# Substitutions in a minibinder against ribosomal protein uL24

The starting design is an 88-residue minibinder that lays two helices against uL24, a protein of the large ribosomal subunit, here from Gammaproteobacteria. Every structure and every verdict on binding below comes from computation, not measurement.

Target sequence: MNRIKKGDEVIIIAGKNKGNTGTVESVKDDRVVITGQNLVTKHIKGNPMTGETGGLIKKEAAIHTSNVMLVEDGKGVRVGFRDEAGKKVRFSKKSGATI

Starting design: SLRRRIRRLERRLRRLEAEDYLAQEINERLSERAEAAEEEAARGGGGEEKERLERLYEQGDYYYDMSEYLFDMISDVRRRLRRARAAQ

Backbone model:
Amino acid sequence: MNRIKKGDEVIIIAGKNKGNTGTVESVKDDRVVITGQNLVTKHIKGNPMTGETGGLIKKEAAIHTSNVMLVEDGKGVRVGFRDEAGKKVRFSKKSGATI
Amino acid sequence: SLRRRIRRLERRLRRLEAEDYLAQEINERLSERAEAAEEEAARGGGGEEKERLERLYEQGDYYYDMSEYLFDMISDVRRRLRRARAAQ
């Protein structure tokens, strides 16, 4: 069971984006992509055969999962896992609430 | 010793994270210059402006790629740190 999931509200806790919050767009292994956060620029080459113009695009770079925390009531919280009715669930270690 | 290994890994992690931060800052500055050069070229810039734009693209992509590489290195150091701390 994953600590951070797509759709979670998270806060970045280290690096140039520290203190920013956002909604998780994707998670793969240690890589967390947050909508609108940690933007970097990549040049996309045009394709004259299809008429694609190319150009500079801003793209959310991944943030290491260790540098994000789940947000509860505007604050970063640690998460735990427990069994509820035979199903493993994620919960806030601050409030005890299932997330 | 295990404590010295952990301290070495922590120093390496901080250095890699600083390098990644710098690489992303340089990419951002290069992208800003490239955007300005694209506008100049669109207003009828010549071959010199096209060559400058291509150099800016290449430089920006170098730092984009460097940041991706640094992410993988940082991930590896973090895995090694987790193992070393668990063995303590």
């Amino acid at each position: 069971m994953n600590r951070i999931k797509k759709g979670d509200e998270v806060i970045i806790i280290a690096g140039k984006n520290k203190g920013n919050t956002g909604t998780v767009e994707s998670v793969k292994d240690d890589r967390v992509v947050i909508t609108g956060q940690n933007l970097v620029t990549k040049h996309i080459k045009g394709n004259p055969m299809t008429g694609e113009t190319g150009g500079l695009i801003k793209k959310e770079a991944a943030i290491h999962t260790s540098n994000v925390m789940l947000v509860e009531d505007g604050k970063g919280v640690r998460v735990g896992f427990r069994d509820e009715a035979g199903k493993k669930v994620r919960f806030s270690k601050k409030s005890g609430a299932t997330i | 010793s295990l404590r010295r290994r952990i301290r070495r890994l922590e120093r390496r992690l901080r250095r890699l994270e600083a390098e990644d931060y710098l690489a992303q800052e340089i990419n951002e500055r290069l992208s800003e210059r490239a955007e300005a050069a694209e506008e100049e070229a669109a207003r009828g810039g010549g071959g010199e402006e096209k060559e400058r734009l291509e150099r800016l693209y290449e430089q920006g992509d170098y730092y984009y790629d460097m940041s991706e590489y640094l992410f993988d290195m940082i991930s590896d150091v973090r895995r090694r740190l987790r193992r070393a701390r668990a063995a303590q």

On the binder's first helix, Y21, Q24 and E25 gather around target K16, while N27 and S31 hydrogen-bond to target T41. On the second, Y57, D61 and Y64 meet the target strands carrying V40, K42, H43 and L56. Farther along, binder F71 rests against target R31, A62, I63 and H64, with binder E68 and D72 forming salt bridges to that arginine. Binder R78 reaches target H64, S66 and N67, and binder R79 pairs with target D30.

Each mutant is made from the best design so far and compared with it.

## E68→D and D72→G

What is the expected affinity change from E68→D with D72→G? A large decrease.

Both second-helix acids originally pair with target R31. The shorter D68 keeps its salt bridge, but G72 has no side chain to offer. The lost charge pair and glycine's tendency to loosen a helix are plausible causes, though the two substitutions cannot be separated.

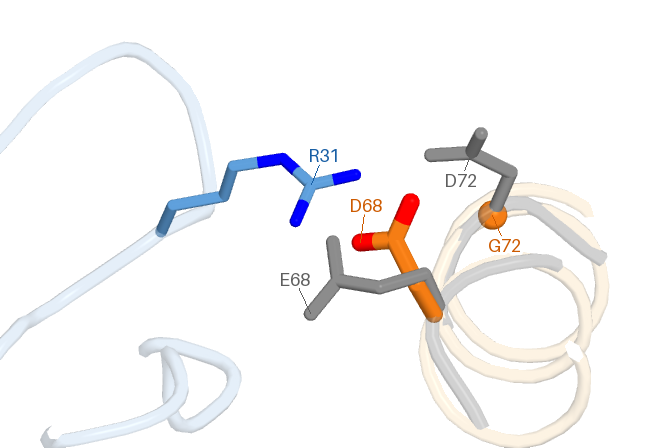
E68→D and D72→G beside target R31, with old side chains in gray, new ones in orange and target residues in blue. In every panel, a dashed line is a polar contact in that particular model; only those that persist from model to model count as bonds in the text.

## N27→S and Y57→F

Do N27→S and Y57→F make a better predicted binder? No, a much poorer one.

Binder N27 hydrogen-bonds to the backbone of target T41, and binder Y57 lies against target H43 and L56. Serine shortens the first, and phenylalanine removes the second's hydroxyl. The mutant cannot be placed reliably on the target, so its contacts offer no explanation.

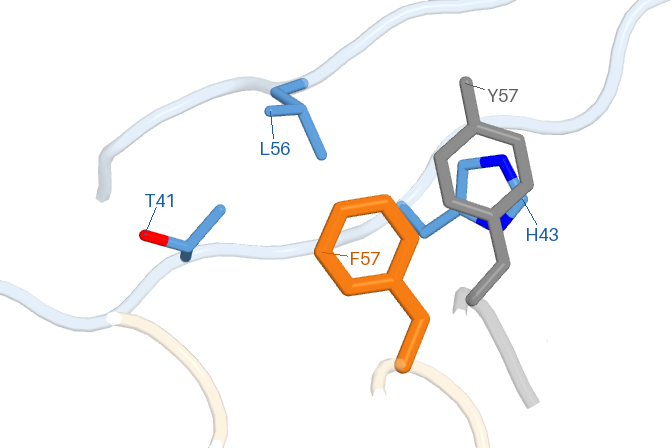
Y57→F with target T41, H43 and L56.

## E35→D and F71→Y

Can E35→D with F71→Y be regarded as beneficial? No, the pair is predicted to be highly detrimental.

Binder E35 only grazes target L56 and K58, whereas binder F71 sits among four target residues. An added hydroxyl might crowd that site, and aspartate might weaken the first helix. With no trustworthy pose, both remain guesses.

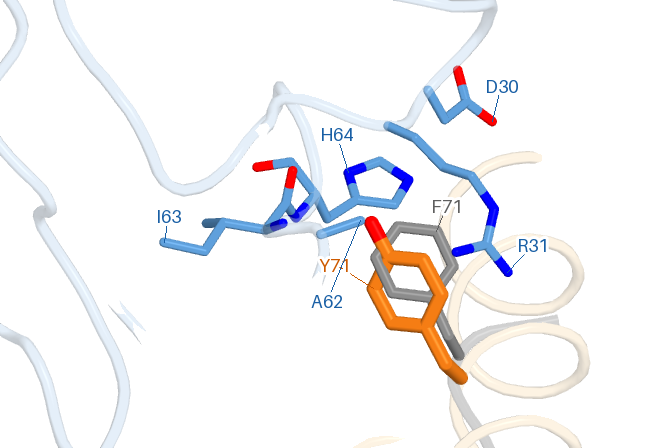
F71→Y, laid onto the earlier design's pose, with target D30, R31, A62, I63 and H64.

## Y57→M and D72→S

How is affinity expected to respond to Y57→M and D72→S? It falls sharply.

Binder M57 still covers target H43 and L56, but S72 trades a salt bridge with target R31 for a glancing touch. Both mutants lacking D72 have fared badly, suggesting that its charge matters, although each carries a second substitution.

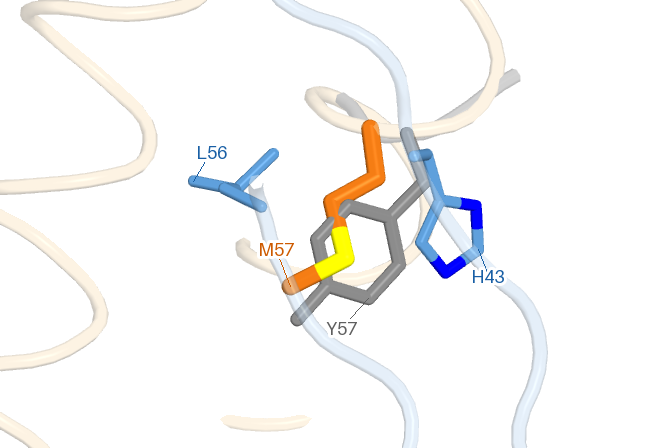
Y57→M with target H43 and L56.

## F71→T and R78→Y

Is the version with F71→T and R78→Y the better binder? No, it is modelled as poorer.

Small, branched T71 retains only target R31 of the ring's four partners. Binder Y78 lies against target D30 and H64, without arginine's contacts to target S66 and N67. Binder E68 loses its salt bridge, while binder D65 gains one to target K42. This mutant alone cannot apportion the loss.

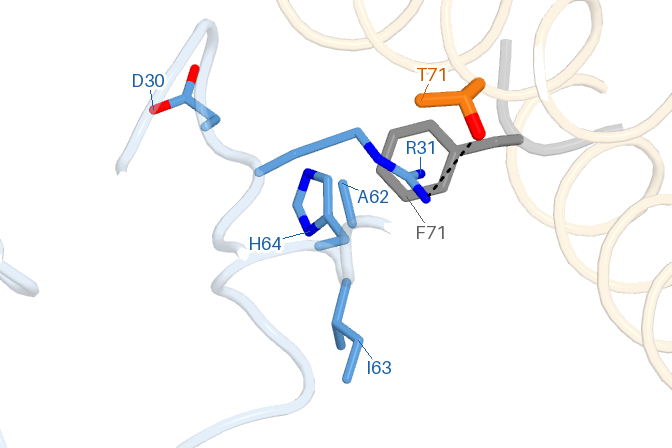
F71→T with target D30, R31, A62, I63 and H64.

## R78→Y

Is R78→Y on its own beneficial for engaging the target? Yes, it is predicted to be, and it is carried forward.

Tyrosine keeps arginine's contacts with target H64 and S66 and its hydrogen bond to target N67. Binder S75 also gains a hydrogen bond to target D30. A stiff ring with a polar tip may fit here better than a flexible, charged chain. The previous loss now points toward F71→T.

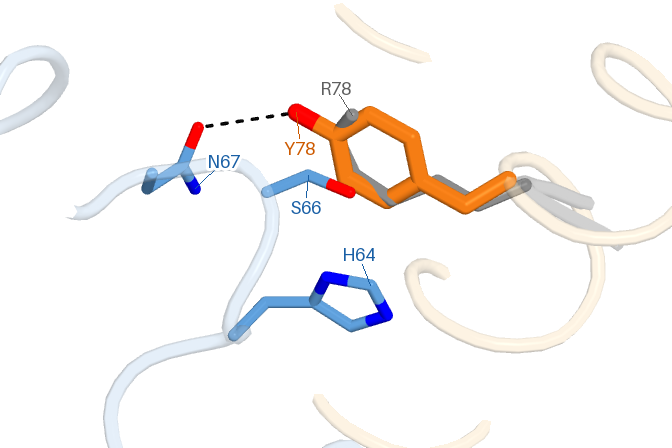
R78→Y with target H64, S66 and N67.

## E35→A

What affinity change is expected from E35→A? An increase, so A35 joins Y78 in the best design so far.

Old and new side chains alike merely brush target L56. Binder D61 shifts its hydrogen bond from the backbone of target H43 to the side chain, and binder Q24 and N27 lose some packing. These contacts do not explain the gain; alanine's strong preference for helices may contribute.

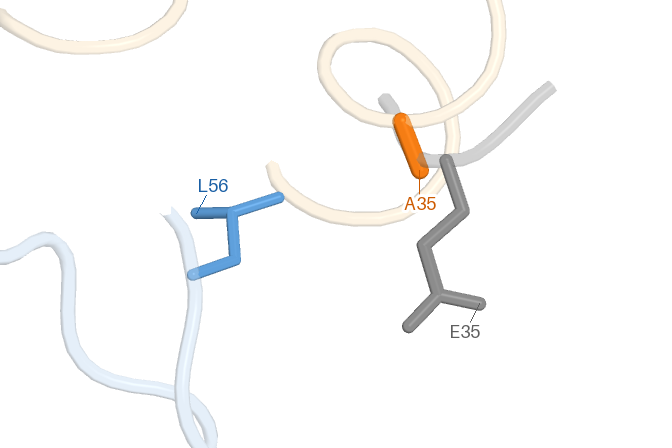
E35→A beside target L56.

## G60→V and S75→V

Do G60→V and S75→V together give a better binder? Yes, by prediction, and both are kept.

Binder G60 had no stable contact, whereas V60 nestles against target T41 and K42. Binder S75 only skimmed target D30 and H64, whereas V75 presses on target R31 and H64. Filling these gaps with compact nonpolar groups seems to outweigh binder E28's lost bonds to target T41 and K58. Neither valine can be credited alone.

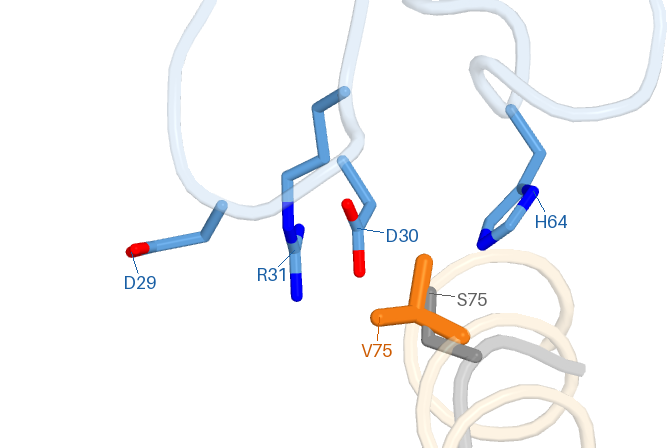
S75→V with target D29, D30, R31 and H64.

## N27→H

Does N27→H benefit engagement of the target? No, it is computed to be inconsequential, and asparagine stays.

Histidine preserves the hydrogen bond to the backbone of target T41 but gives up packing on target V40. Binder Q24, A34 and V60 each lose a contact, while binder D61 gains a hydrogen bond to target H43. A small polar ring appears tolerable here.

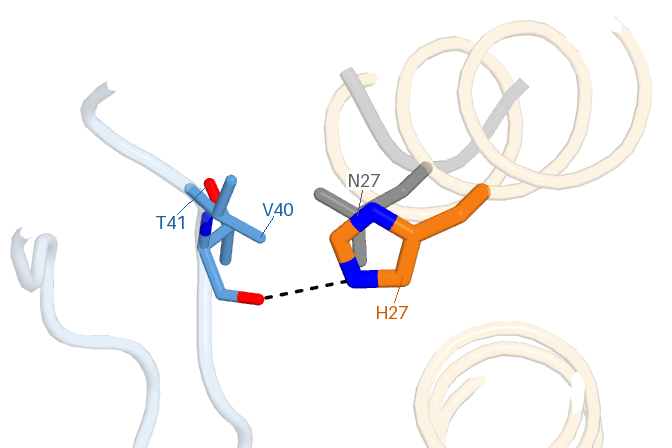
N27→H with target V40 and T41.

## Y64→G and V75→W

What should Y64→G with V75→W do to affinity? A large decrease is expected.

Binder Y64 covers target V40 and K42, and glycine leaves them without that partner while probably loosening the second helix. Bulky W75 hydrogen-bonds to target H64 but lacks valine's contact with target R31. Binder R82 also loses a salt bridge to target D30. Either substitution could be responsible.

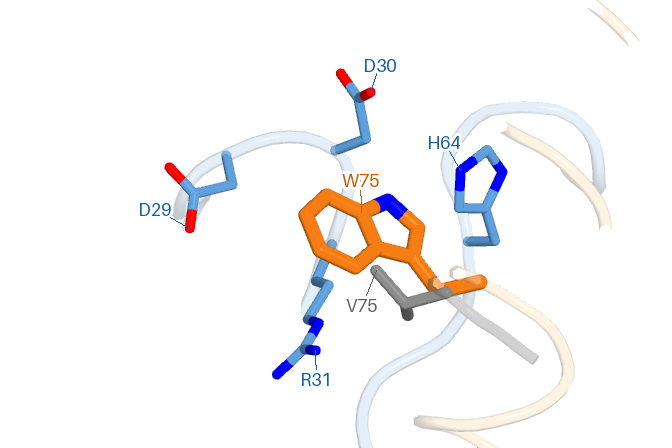
V75→W with target D29, D30, R31 and H64.

## N27→Y

Is the N27→Y version a better binder than the best design so far? No, it is predicted to be far poorer.

Tyrosine hydrogen-bonds to the backbones of target T41 and K42, and the surrounding contacts change just as they did with histidine. The contacts therefore do not account for the drop. Perhaps the longer ring exceeds the room that asparagine and histidine fit into.

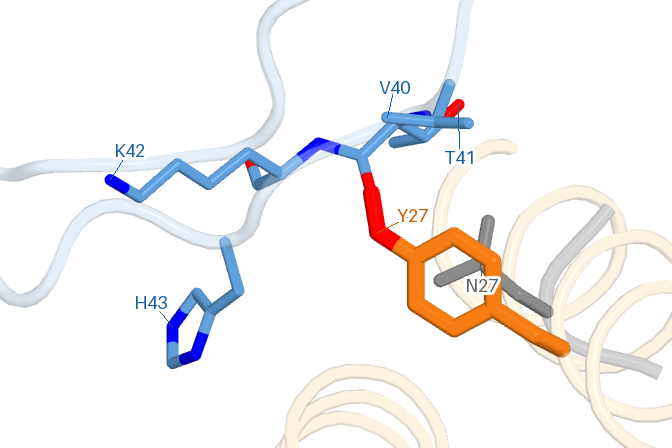
N27→Y with target V40, T41, K42 and H43.

## E38→W

Can E38→W be counted as beneficial? No, its modelled effect is negligible, and it is not kept.

Binder E38, on the first helix, leans on target L56. Tryptophan might seem a natural partner for leucine, yet it makes no lasting target contact, and binder A34 also slips off that leucine. These edge contacts seem to contribute little.

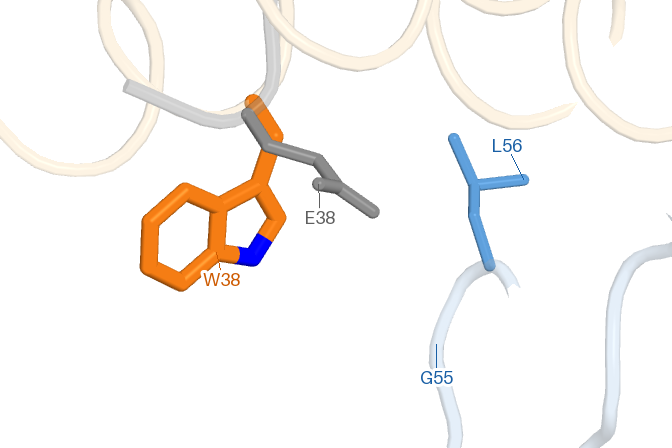
E38→W near target G55 and L56.

## Y21→W and Q24→K

What affinity change is expected from Y21→W and Q24→K? None to speak of, so the original residues remain.

Both first-helix positions keep their contacts with target K16. Binder W21 also reaches target G15, and binder K24 adds target N38 while still touching target V40. Any benefit from the wider coverage may be offset by placing one lysine beside another.

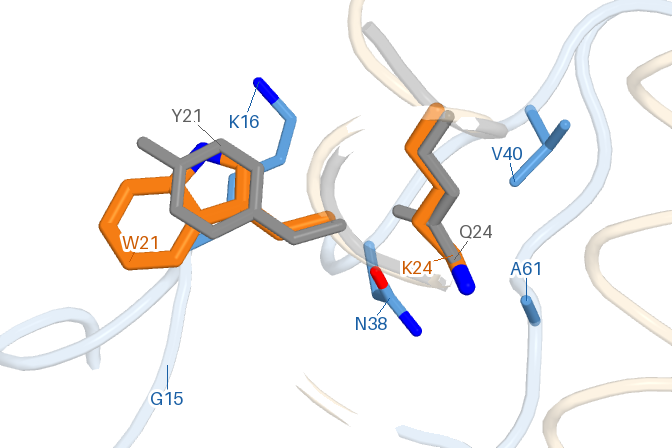
Y21→W and Q24→K with target G15, K16, N38, V40 and A61.

## D61→E and R82→Y

Do D61→E and R82→Y yield a better binder? No, the two designs are predicted to be on par, and the earlier one stands.

The longer E61 hydrogen-bonds to the side chain of target H43 instead of its backbone. Binder Y82 gives up arginine's salt bridge to target D30 and finds no replacement. That bridge near the helix end may be dispensable, unless the substitutions offset each other.

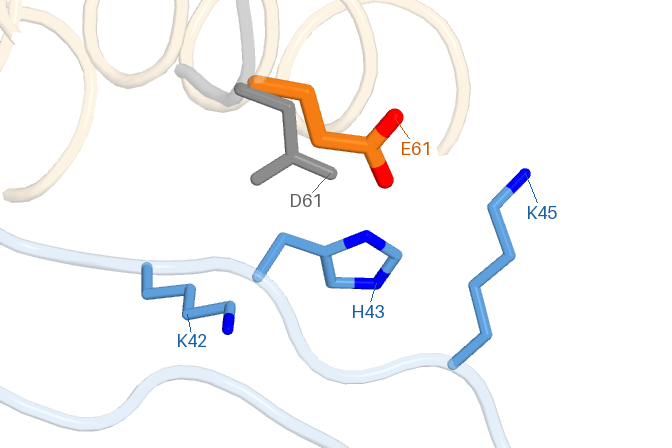
D61→E with target K42, H43 and K45.

## A34→D and Y57→H

Are A34→D and Y57→H beneficial together? No, they are computed to be severely detrimental.

Binder A34 and Y57 both touch target L56, so the substitutions bring a charge and a smaller, more polar ring to a nonpolar side chain. That mismatch is a plausible cause, but no dependable pose emerges to support it.

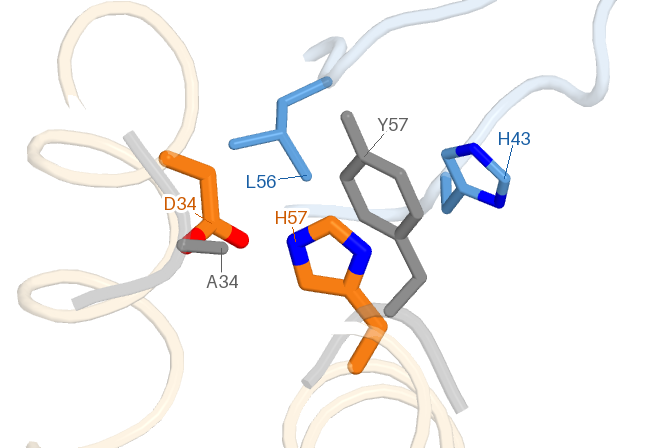
Y57→H and A34→D, laid onto the earlier design's pose, with target H43 and L56.

## F71→A

How is affinity expected to change with F71→A? It decreases, and phenylalanine stays.

Alanine scarcely reaches target R31 and abandons target A62, I63 and H64. New contacts from binder E17 to target N67 and binder Y21 to target G15 do not compensate. This lone substitution supports the inference that the ring's packing matters.

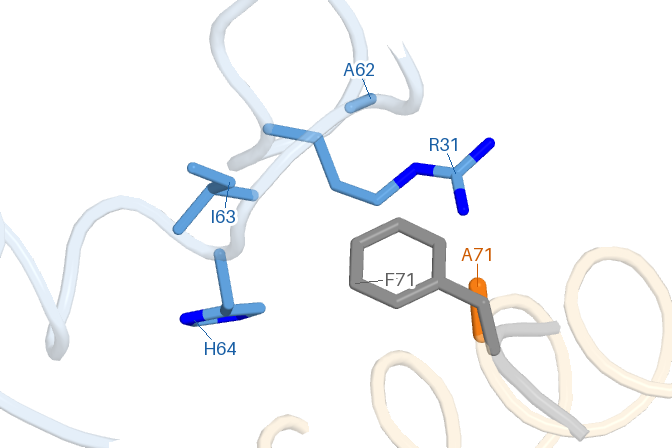
F71→A with target R31, A62, I63 and H64.

## The final design and what the target wants

The best design overall carries E35→A, G60→V, S75→V and R78→Y. It has a confidently modelled interface and is predicted to bind far better than the start.

Final design: SLRRRIRRLERRLRRLEAEDYLAQEINERLSERAAAAEEEAARGGGGEEKERLERLYEQVDYYYDMSEYLFDMIVDVYRRLRRARAAQ

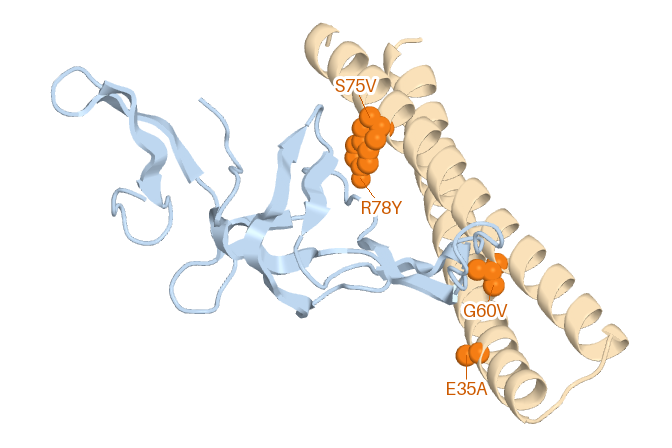
The final complex, with the target in pale blue, the binder in pale orange and side chains that differ from the start as orange spheres.

The predictions favor close packing around target R31 and H64, with phenylalanine at binder position 71 and tyrosine at 78. They favor compact valines at binder 60 and 75, tested as a pair, and alanine at 35. Along the target strand from V40 to H43, they favor asparagine or histidine at binder 27, hydrogen-bonding to the backbone.

Binder Y57 against target H43 and L56, binder Y64 against target V40 and K42, and binder D72 opposite target R31 also look worth keeping, though each was replaced only alongside another substitution. Binder positions 21, 24, 38, 61 and 82 appear more forgiving.

The predictions argue against shrinking binder F71 or putting tyrosine at 27. More tentatively, they discourage glycine at contact positions in the second helix and new charge against target L56.